# Editing a nanobody against a bacterial acylphosphatase

The target was an acylphosphatase from Lactobacillaceae, a small enzyme that hydrolyses acyl phosphates. The site spanned a helix carrying Arg54, Leu57, Phe58 and Lys61, a strand running from Thr71 to Glu77, and nearby Leu2, Tyr4 and Asn79.

Target sequence: MLNYLILVSGRVQGVGFRYFTWQLAKDAGLMGTVRNLDDGRVEIVAQGPAKALRQFLFSIKAGPSPYAKVTKVQVKEQNLADFSSFEITN

The binder was a 126-residue nanobody, with binding loops CDR1, CDR2 and CDR3.

Starting sequence: EVQLVESGGGLVQPGGSLRLSCAASGRTSGLLAMAWFRQAPGQEREFVAGIILFLGETLYADSVRGRFTNSRDNSKNTLYLQMNSLRAEDTAVYYCAAGRSFDIPDDFSRSTFAYWGQGTLVTVSS

Structure prediction before any mutation:
Amino acid sequence: MLNYLILVSGRVQGVGFRYFTWQLAKDAGLMGTVRNLDDGRVEIVAQGPAKALRQFLFSIKAGPSPYAKVTKVQVKEQNLADFSSFEITN
Amino acid sequence: EVQLVESGGGLVQPGGSLRLSCAASGRTSGLLAMAWFRQAPGQEREFVAGIILFLGETLYADSVRGRFTNSRDNSKNTLYLQMNSLRAEDTAVYYCAAGRSFDIPDDFSRSTFAYWGQGTLVTVSS
């Protein structure tokens, strides 16, 4: 079990990116959150098995569509947290 | 904790080849990137080759592109550096590095990596 803080930059707000992230996380059995930040980035906290997280990171970098453009991804391991679901929180 | 142990260094003639190995042990499942750096006497440690583990992408310093190949043995947590067409300027101590955080576009600066091996010496000389 691992926890990643993931910060996504680019054309990622207002393009369905949070919904894409939520669907991807639920399908992978990951827990955590996704939200828009005031600076235009999307923040993701994802918790689960290492293999699922690596596949999730690959898909996040690739992005959901031509309308969303991921230009930067920052990833940092965090301590495990207490989650019961994966939610969009803003 | 992650431990990295390099091996495979030695003395080789110009134009020769060596293969370096970096064995990783401990909490390796959370690693996001691994890399080779090198340090010649009187120089700063410089990036040689790297791999972004969740993308499978490999990157090389311009000075070694076309001559060095990074590869990984999935079954052994081992990173390899195949060095061909070696030159005197490749003489250095080679270090393996690994990190649990990583930024894209690629940031293979020394500060990105928390874990380092002890180094293996490569000498290219007649």

Residues are numbered sequentially along each chain. Every structure and binding effect here was computed, and would need experiments to confirm it. Each step edited the best design so far and was compared with it. Edited residues always belong to the binder, and the partners they touch to the target.

## Step 1: Positions 30 and 54

The first edits were glycine 30 to lysine in CDR1 and phenylalanine 54 to leucine in CDR2. Gly30 had hydrogen-bonded through its backbone to Tyr4, while Phe54 lay against Arg54 and Leu57.

Computed binding went up, and both edits were kept. Lys30 formed a salt bridge with Glu77, as the binder's Arg27 lost its own. Leu54 packed against Tyr4 and Arg54, adding a backbone hydrogen bond to the latter. Either the new charge pair or the reseated CDR2 could have helped.

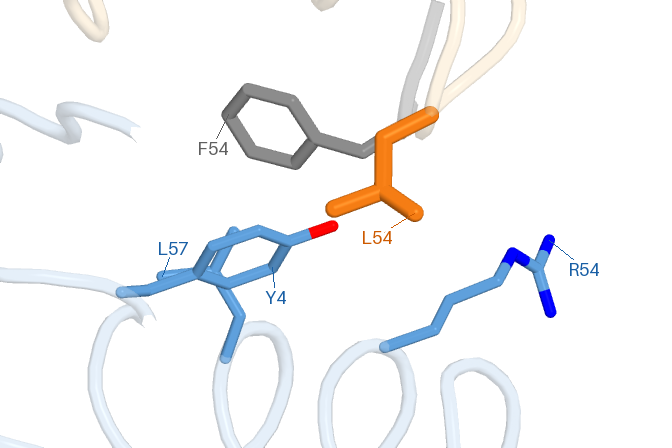
Phenylalanine 54 (gray, overlaid on the new pose) to leucine (orange), with target Tyr4, Arg54 and Leu57 in blue. In every panel, a dashed line is a polar contact in that particular model; the text goes by what most predictions agree on, which may be fewer bonds.

## Step 2: Positions 100 and 102

In CDR3, arginine 100 went to threonine and phenylalanine 102 to lysine. Arg100 had held Glu77 by a salt bridge and a backbone hydrogen bond. Phe102 had covered Leu57 and Val75, pairing with the valine's backbone.

Computed binding fell sharply, and no reliable pose emerged. Threonine cannot form the salt bridge, and lysine probably suited the greasy patch poorly.

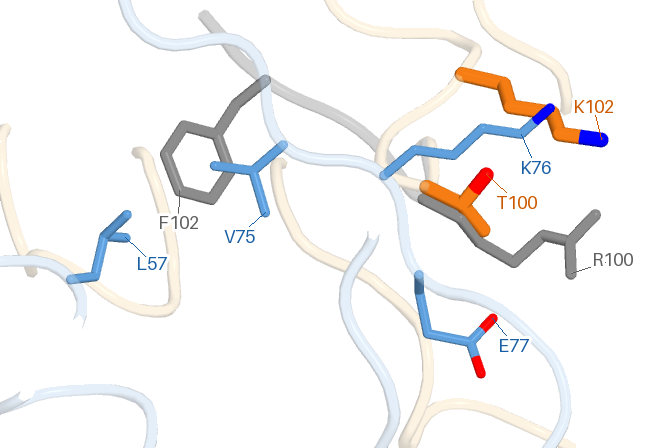
Arginine 100 to threonine and phenylalanine 102 to lysine, overlaid on the earlier pose near target Leu57, Val75 and Glu77.

## Step 3: Positions 54 and 55

Next came leucine 54 to aspartate and leucine 55 to isoleucine. Leu54 had contacted Tyr4 and Arg54, and Leu55 had touched Phe58.

The pair was predicted to be very damaging, leaving the placement uncertain. Aspartate might seem a good partner for the target's arginine, but it probably sacrificed useful nonpolar packing.

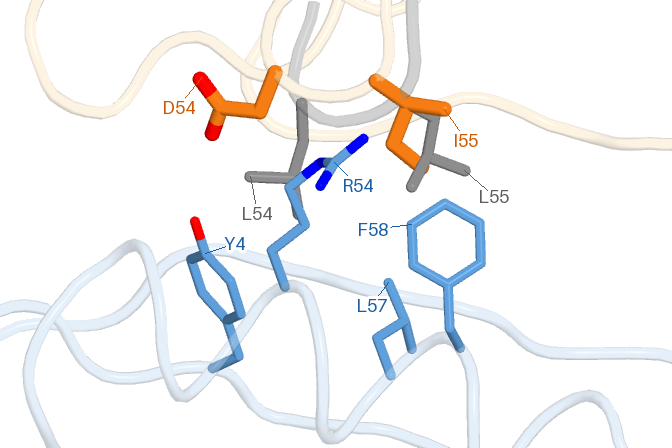
Leucine 54 to aspartate and leucine 55 to isoleucine, overlaid on the earlier pose near target Tyr4, Arg54 and Phe58.

## Step 4: Positions 30, 55 and 104

This step combined lysine 30 to serine, leucine 55 to phenylalanine and isoleucine 104 to tyrosine. Lys30 had paired with Glu77, Leu55 had met Phe58, and Ile104 had touched Lys61 and Val73.

Computed binding went down steeply. Phe55 spread across Leu57, Phe58 and Lys61, and Tyr104 kept a backbone bond to Val73. But Ser30 offered Glu77 only a hydrogen bond, and the binder's Leu54 left Tyr4, losses that may have outweighed the added packing.

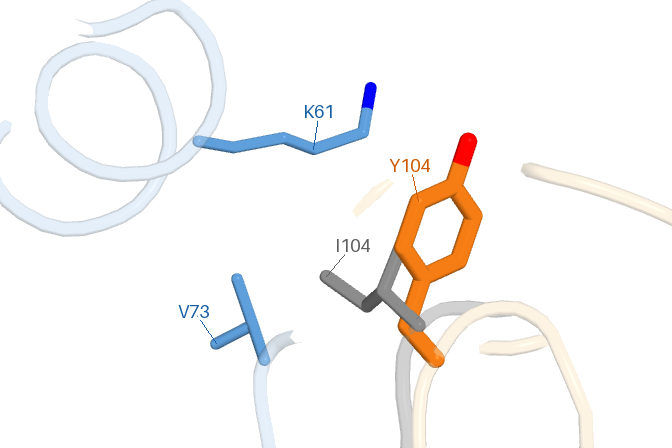
Isoleucine 104 to tyrosine, beside target Lys61 and Val73.

## Step 5: Positions 32 and 103

The edits were leucine 32 to asparagine and aspartate 103 to leucine. Leu32 had rested on Tyr4 and Glu77, and Asp103 on Lys72 and Gln74.

They were predicted to weaken binding greatly, with no dependable pose. Each swap plausibly mismatched its surroundings, putting a polar group against an aromatic ring and a greasy one among polar side chains.

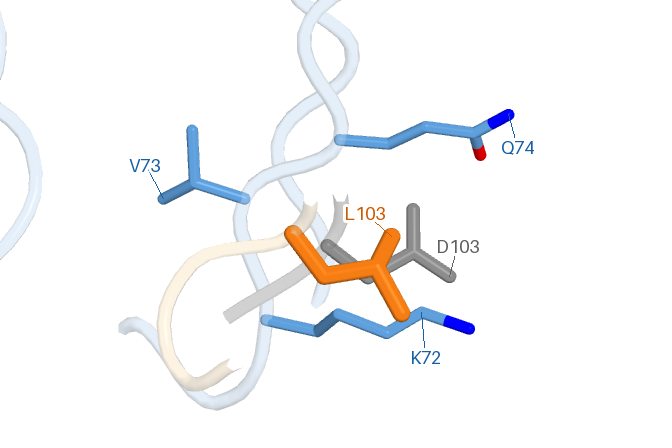
Aspartate 103 to leucine, beside target Lys72 and Gln74.

## Step 6: Positions 30 and 57

Lysine 30 went to glycine and glutamate 57 to lysine. Both had made salt bridges, Lys30 with Glu77 and CDR2's Glu57 with Lys61.

A large drop in computed binding followed. Gly30 only grazed the target, and Lys57 found no lasting partner. Losing both charge pairs was the likely cause.

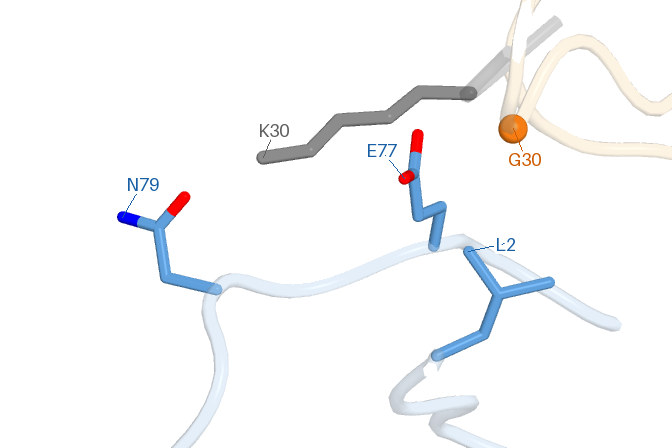
Lysine 30 to glycine, near target Leu2, Glu77 and Asn79.

## Step 7: Positions 102 and 104

Here the edits were phenylalanine 102 to isoleucine and isoleucine 104 to tryptophan. Phe102 had spanned Leu57 and Val75, and Ile104 had packed against Lys61 and Val73.

Computed binding dropped far. Both backbone bonds to the target strand survived, but Ile102 missed Leu57. Trp104 reached Lys72, which the binder's Asp103 no longer touched, so its bulk may have disturbed the loop.

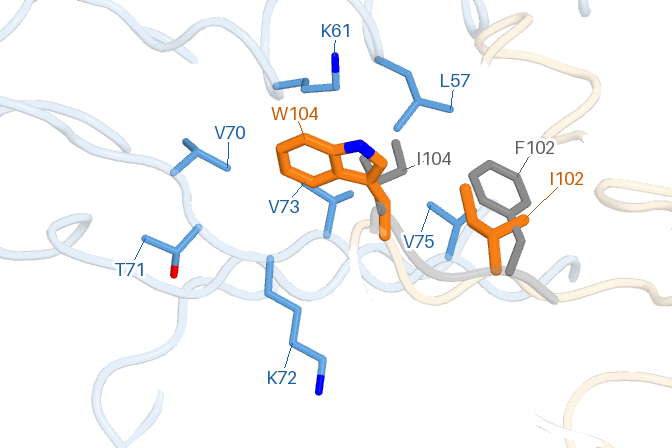
Phenylalanine 102 to isoleucine and isoleucine 104 to tryptophan, near target Leu57, Lys61, Val73 and Val75.

## Step 8: Positions 54 and 100

This variant carried leucine 54 to glutamate and arginine 100 to glutamate. Leu54 had leaned on Tyr4 and Arg54, and Arg100 had gripped Glu77.

The prediction was much weaker binding, without a settled pose. Glu100 would likely repel Glu77, and position 54 had again traded nonpolar packing for a charge.

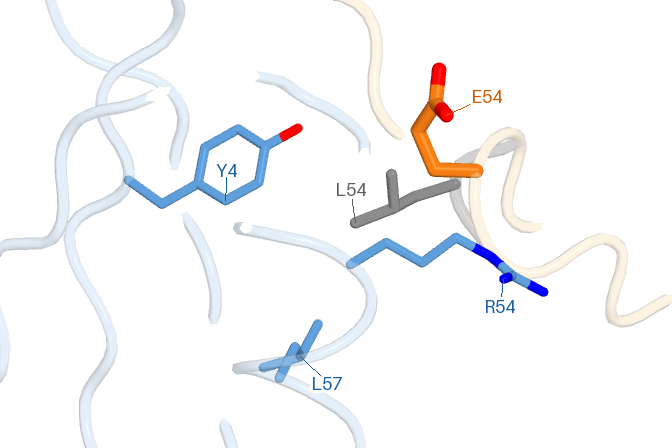
Leucine 54 to glutamate, overlaid on the earlier pose near target Tyr4, Arg54 and Leu57.

## Step 9: Positions 30 and 102

Lysine 30 to glycine came with phenylalanine 102 to tyrosine. The lysine had bridged to Glu77, and the ring had sat on Leu57 and Val75.

Computed binding went down heavily, and the pose became unreliable. Besides the missing salt bridge, tyrosine's hydroxyl may have fitted the nonpolar patch badly.

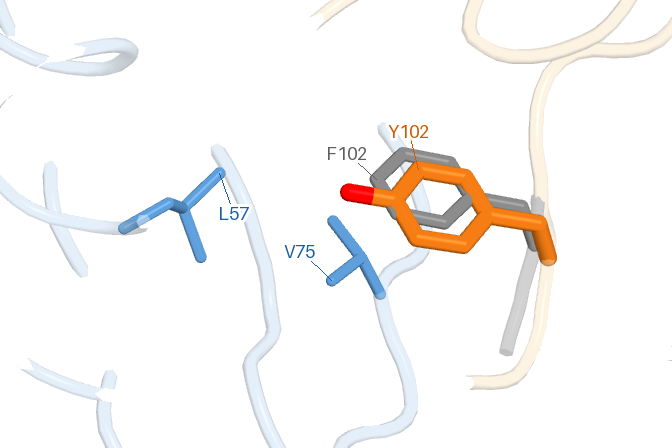
Phenylalanine 102 to tyrosine, beside target Leu57 and Val75.

## Step 10: Positions 101, 103 and 105

CDR3 received serine 101 to glutamine, aspartate 103 to phenylalanine and proline 105 to lysine. Ser101 had touched Lys76, Asp103 had met Lys72 and Gln74, and Pro105 had brushed Thr71.

The trio was predicted to be highly damaging. Gln101 hydrogen-bonded to Gln74, Phe103 lay against it, and Lys105 bonded to Val70's backbone. However, the binder's Leu54 lost Arg54 and its Phe102 lost Leu57, suggesting that gains along the strand cost contact with the helix.

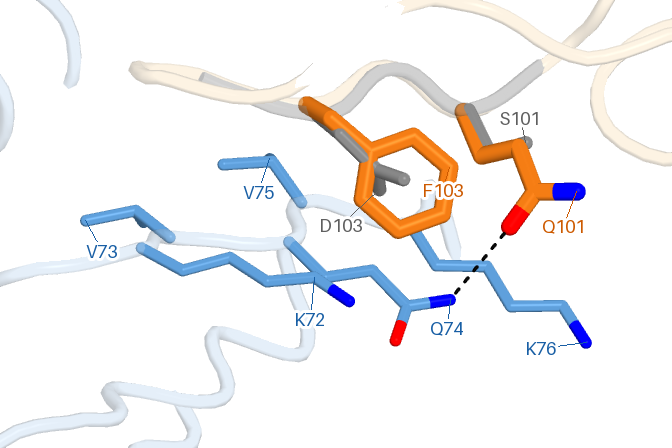
Serine 101 to glutamine and aspartate 103 to phenylalanine, near target Lys72, Gln74 and Lys76.

## Step 11: Positions 32, 57 and 104

The edits were leucine 32 to arginine, glutamate 57 to asparagine and isoleucine 104 to tyrosine. Leu32 had touched Tyr4 and Glu77, Glu57 had paired with Lys61, and Ile104 had contacted Lys61 and Val73.

Computed binding fell a long way, with no trustworthy pose. Arginine may have crowded Tyr4, and asparagine could not preserve the salt bridge.

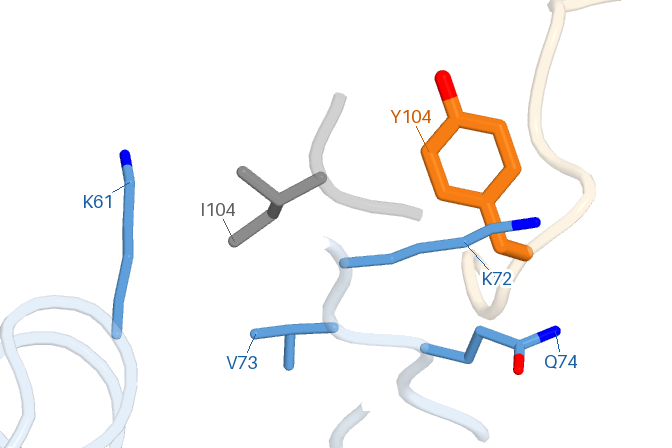
Isoleucine 104 to tyrosine, overlaid on the earlier pose near target Lys61 and Val73.

## Step 12: Positions 30 and 32

Within CDR1, lysine 30 went to arginine and leucine 32 to phenylalanine. Both had contacted Glu77, and Leu32 also Tyr4.

These edits were predicted to weaken binding severely, and the nanobody had no clear placement. Charge and hydrophobicity were preserved, so the larger side chains may simply not have fitted.

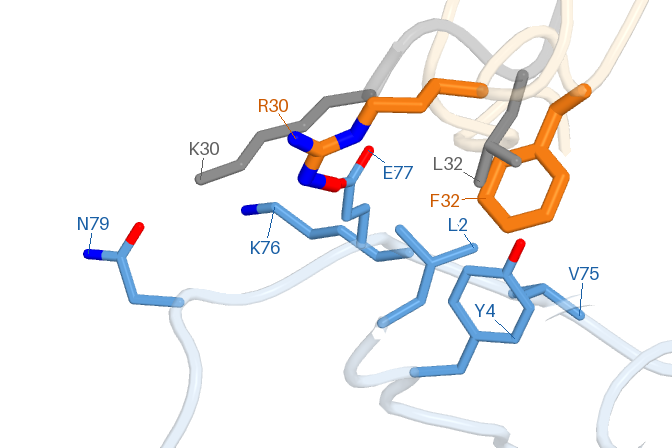
Lysine 30 to arginine and leucine 32 to phenylalanine, near target Tyr4, Val75 and Glu77.

## Step 13: Positions 102 and 103

Phenylalanine 102 to isoleucine was paired with aspartate 103 to leucine. Phe102 had covered Leu57 and Val75, and Asp103 had adjoined Lys72 and Gln74.

Computed binding went down. Ile102 again held Val75 but missed Leu57, while Leu103 kept its neighbours without a charge to complement Lys72. This milder loss hinted that Asn32 had contributed to the drop in step 5.

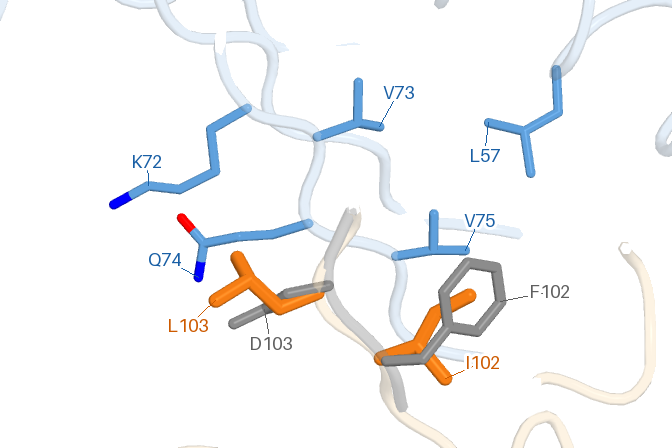
Phenylalanine 102 to isoleucine and aspartate 103 to leucine, near target Leu57, Lys72, Gln74 and Val75.

## Step 14: Positions 29 and 55

Next were serine 29 to aspartate and leucine 55 to phenylalanine. Ser29 had skimmed Leu2, and Leu55 had rested on Phe58.

The pair was predicted to strengthen binding and was carried forward. Asp29 remained peripheral, while Phe55 covered both Leu57 and Phe58, although the binder's Phe102 left Leu57 and its Ile104 stopped packing against Val73. Broader coverage of the hydrophobic helix face seemed the likelier benefit, this time with Lys30 intact, unlike in step 4.

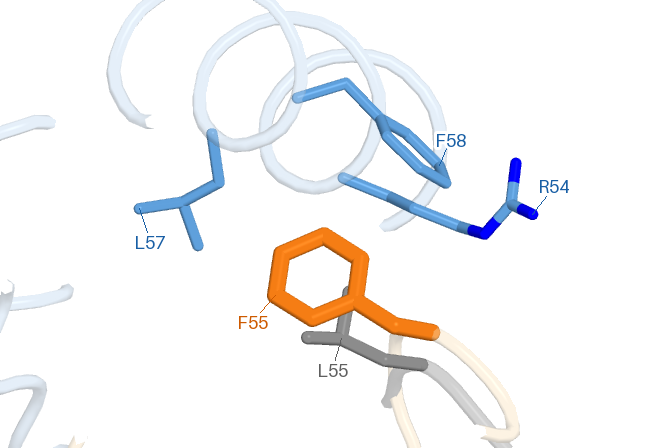
Leucine 55 to phenylalanine, beside target Arg54, Leu57 and Phe58.

## Step 15: Positions 30 and 55

Lysine 30 went to serine and phenylalanine 55 to leucine. Lys30 had paired with Glu77, and Phe55 had covered Leu57 and Phe58.

Computed binding dropped sharply. Ser30 touched Glu77 without a salt bridge, and Leu55 reached only Phe58. Both losses probably mattered.

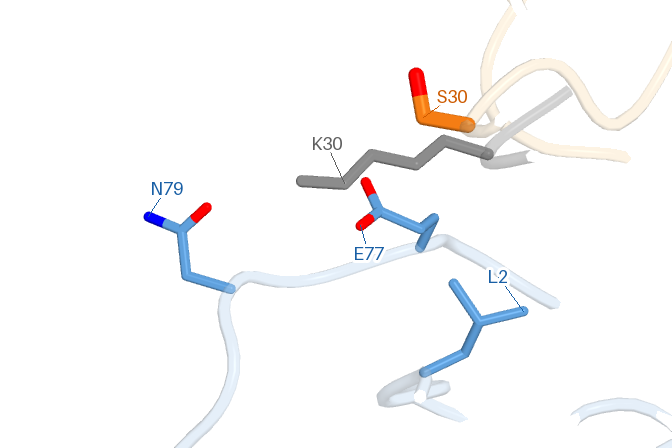
Lysine 30 to serine, near target Leu2, Glu77 and Asn79.

## Step 16: Positions 33, 104 and 107

This step brought alanine 33 to threonine, isoleucine 104 to tyrosine and aspartate 107 to asparagine. Only Ile104 had made steady contact, touching Lys61 and pairing with Val73's backbone.

The combination was predicted to be advantageous and became the best design so far. Tyr104 kept those contacts, while Thr33 and Asn107 made no lasting ones. The binder's Phe55 gained Lys61, and its Leu32 left Glu77. These shifts did not clearly explain the gain, and Tyr104 had also appeared in two poorer variants.

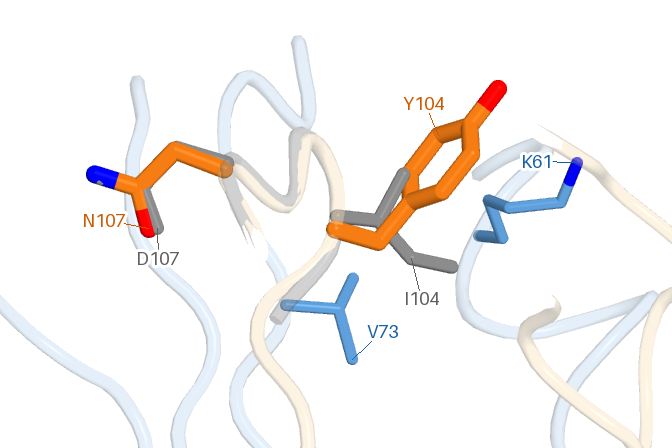
Isoleucine 104 to tyrosine and aspartate 107 to asparagine, with target Lys61 and Val73.

## Step 17: Positions 30 and 54

The edits were lysine 30 to histidine and leucine 54 to valine. Lys30 had bridged to Glu77, and Leu54 had engaged Tyr4 and Arg54.

Binding was predicted to weaken. His30 touched Leu2 instead of Glu77, and Val54 lost Tyr4 and the backbone bond to Arg54. Mostly neutral histidine and shorter valine probably could not replace those interactions.

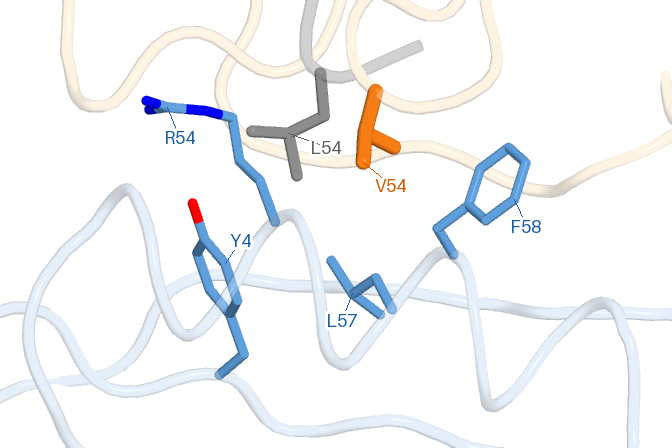
Leucine 54 to valine, near target Tyr4, Arg54 and Leu57.

## Step 18: Positions 54 and 105

Leucine 54 went to phenylalanine and proline 105 to phenylalanine. Leu54 had packed against Tyr4 and Arg54, while Pro105 had only grazed Thr71 and Lys72.

Computed binding went down greatly. Phe54 kept leucine's contacts and Phe105 settled against Thr71 and Lys72, so the contacts offered no explanation. Proline's rigidity may have helped shape CDR3.

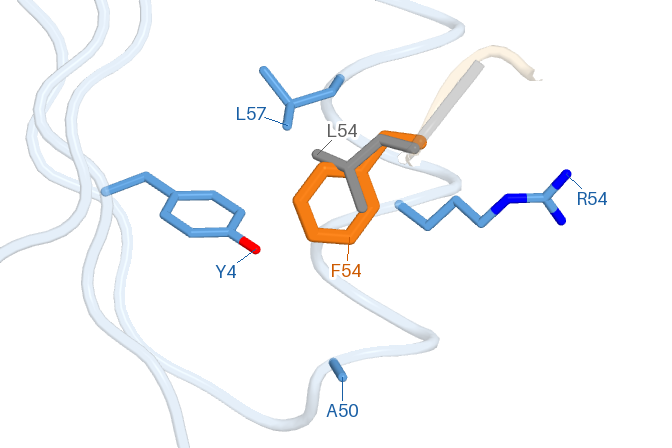
Leucine 54 to phenylalanine, near target Tyr4, Ala50 and Arg54.

## Step 19: Positions 54, 55 and 100

This variant combined leucine 54 to isoleucine, phenylalanine 55 to aspartate and arginine 100 to histidine. Leu54 had touched Tyr4 and Arg54, Phe55 had covered Leu57, Phe58 and Lys61, and Arg100 had paired with Glu77.

The set was predicted to be strongly damaging. Ile54 added Ala50 but lost its backbone bond to Arg54. Asp55 formed a salt bridge with Lys61 while abandoning Leu57 and Phe58, and His100 kept only the backbone bond to Glu77. The new charge pair apparently could not offset these losses.

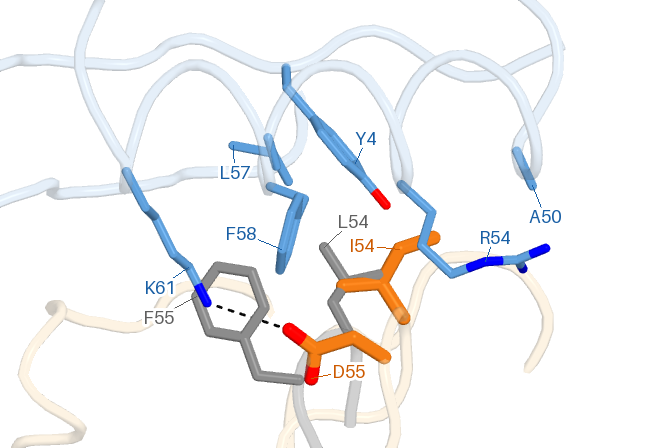
Leucine 54 to isoleucine and phenylalanine 55 to aspartate, near target Tyr4, Arg54, Phe58 and Lys61.

## What this target wants

The overall best design came from step 16, with a confidently modelled interface and far better computed binding than the start. It carried Asp29, Lys30, Thr33, Leu54, Phe55, Tyr104 and Asn107.

Final sequence: EVQLVESGGGLVQPGGSLRLSCAASGRTDKLLTMAWFRQAPGQEREFVAGIILLFGETLYADSVRGRFTNSRDNSKNTLYLQMNSLRAEDTAVYYCAAGRSFDYPDNFSRSTFAYWGQGTLVTVSS

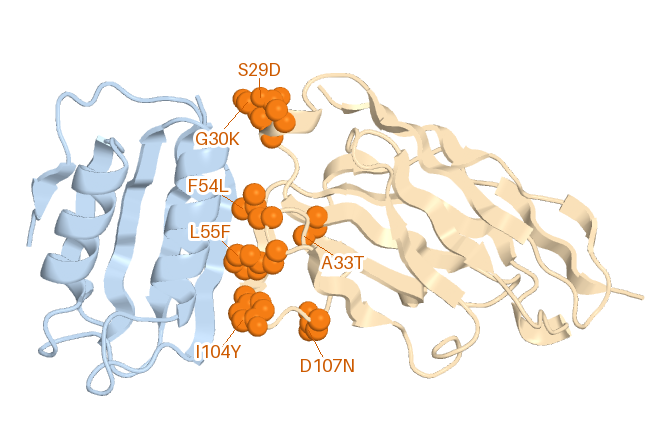
The final complex, with the target pale blue, the binder pale orange and the changed side chains as orange spheres.

No edit was tested alone, so these preferences are inferences. The predictions favored positive charge around the target's Glu77, supplied by the binder's Lys30 and Arg100. They also favored well-fitted nonpolar side chains: leucines at binder positions 32 and 54 against Tyr4, and phenylalanine at 55 across Leu57, Phe58 and Lys61.

Along the target's strand, they favored CDR3 backbone pairing with Val73, Val75 and Glu77. The preferred binder side chains there were Phe102 over Val75, Asp103 beside Lys72 and Gln74, and Tyr104 or isoleucine against Lys61, with Pro105 retained.

The predictions disfavored giving up either salt bridge to Glu77, placing acids at binder positions 54 or 55, making 32 or 102 polar, and adding bulk merely to touch more of the target.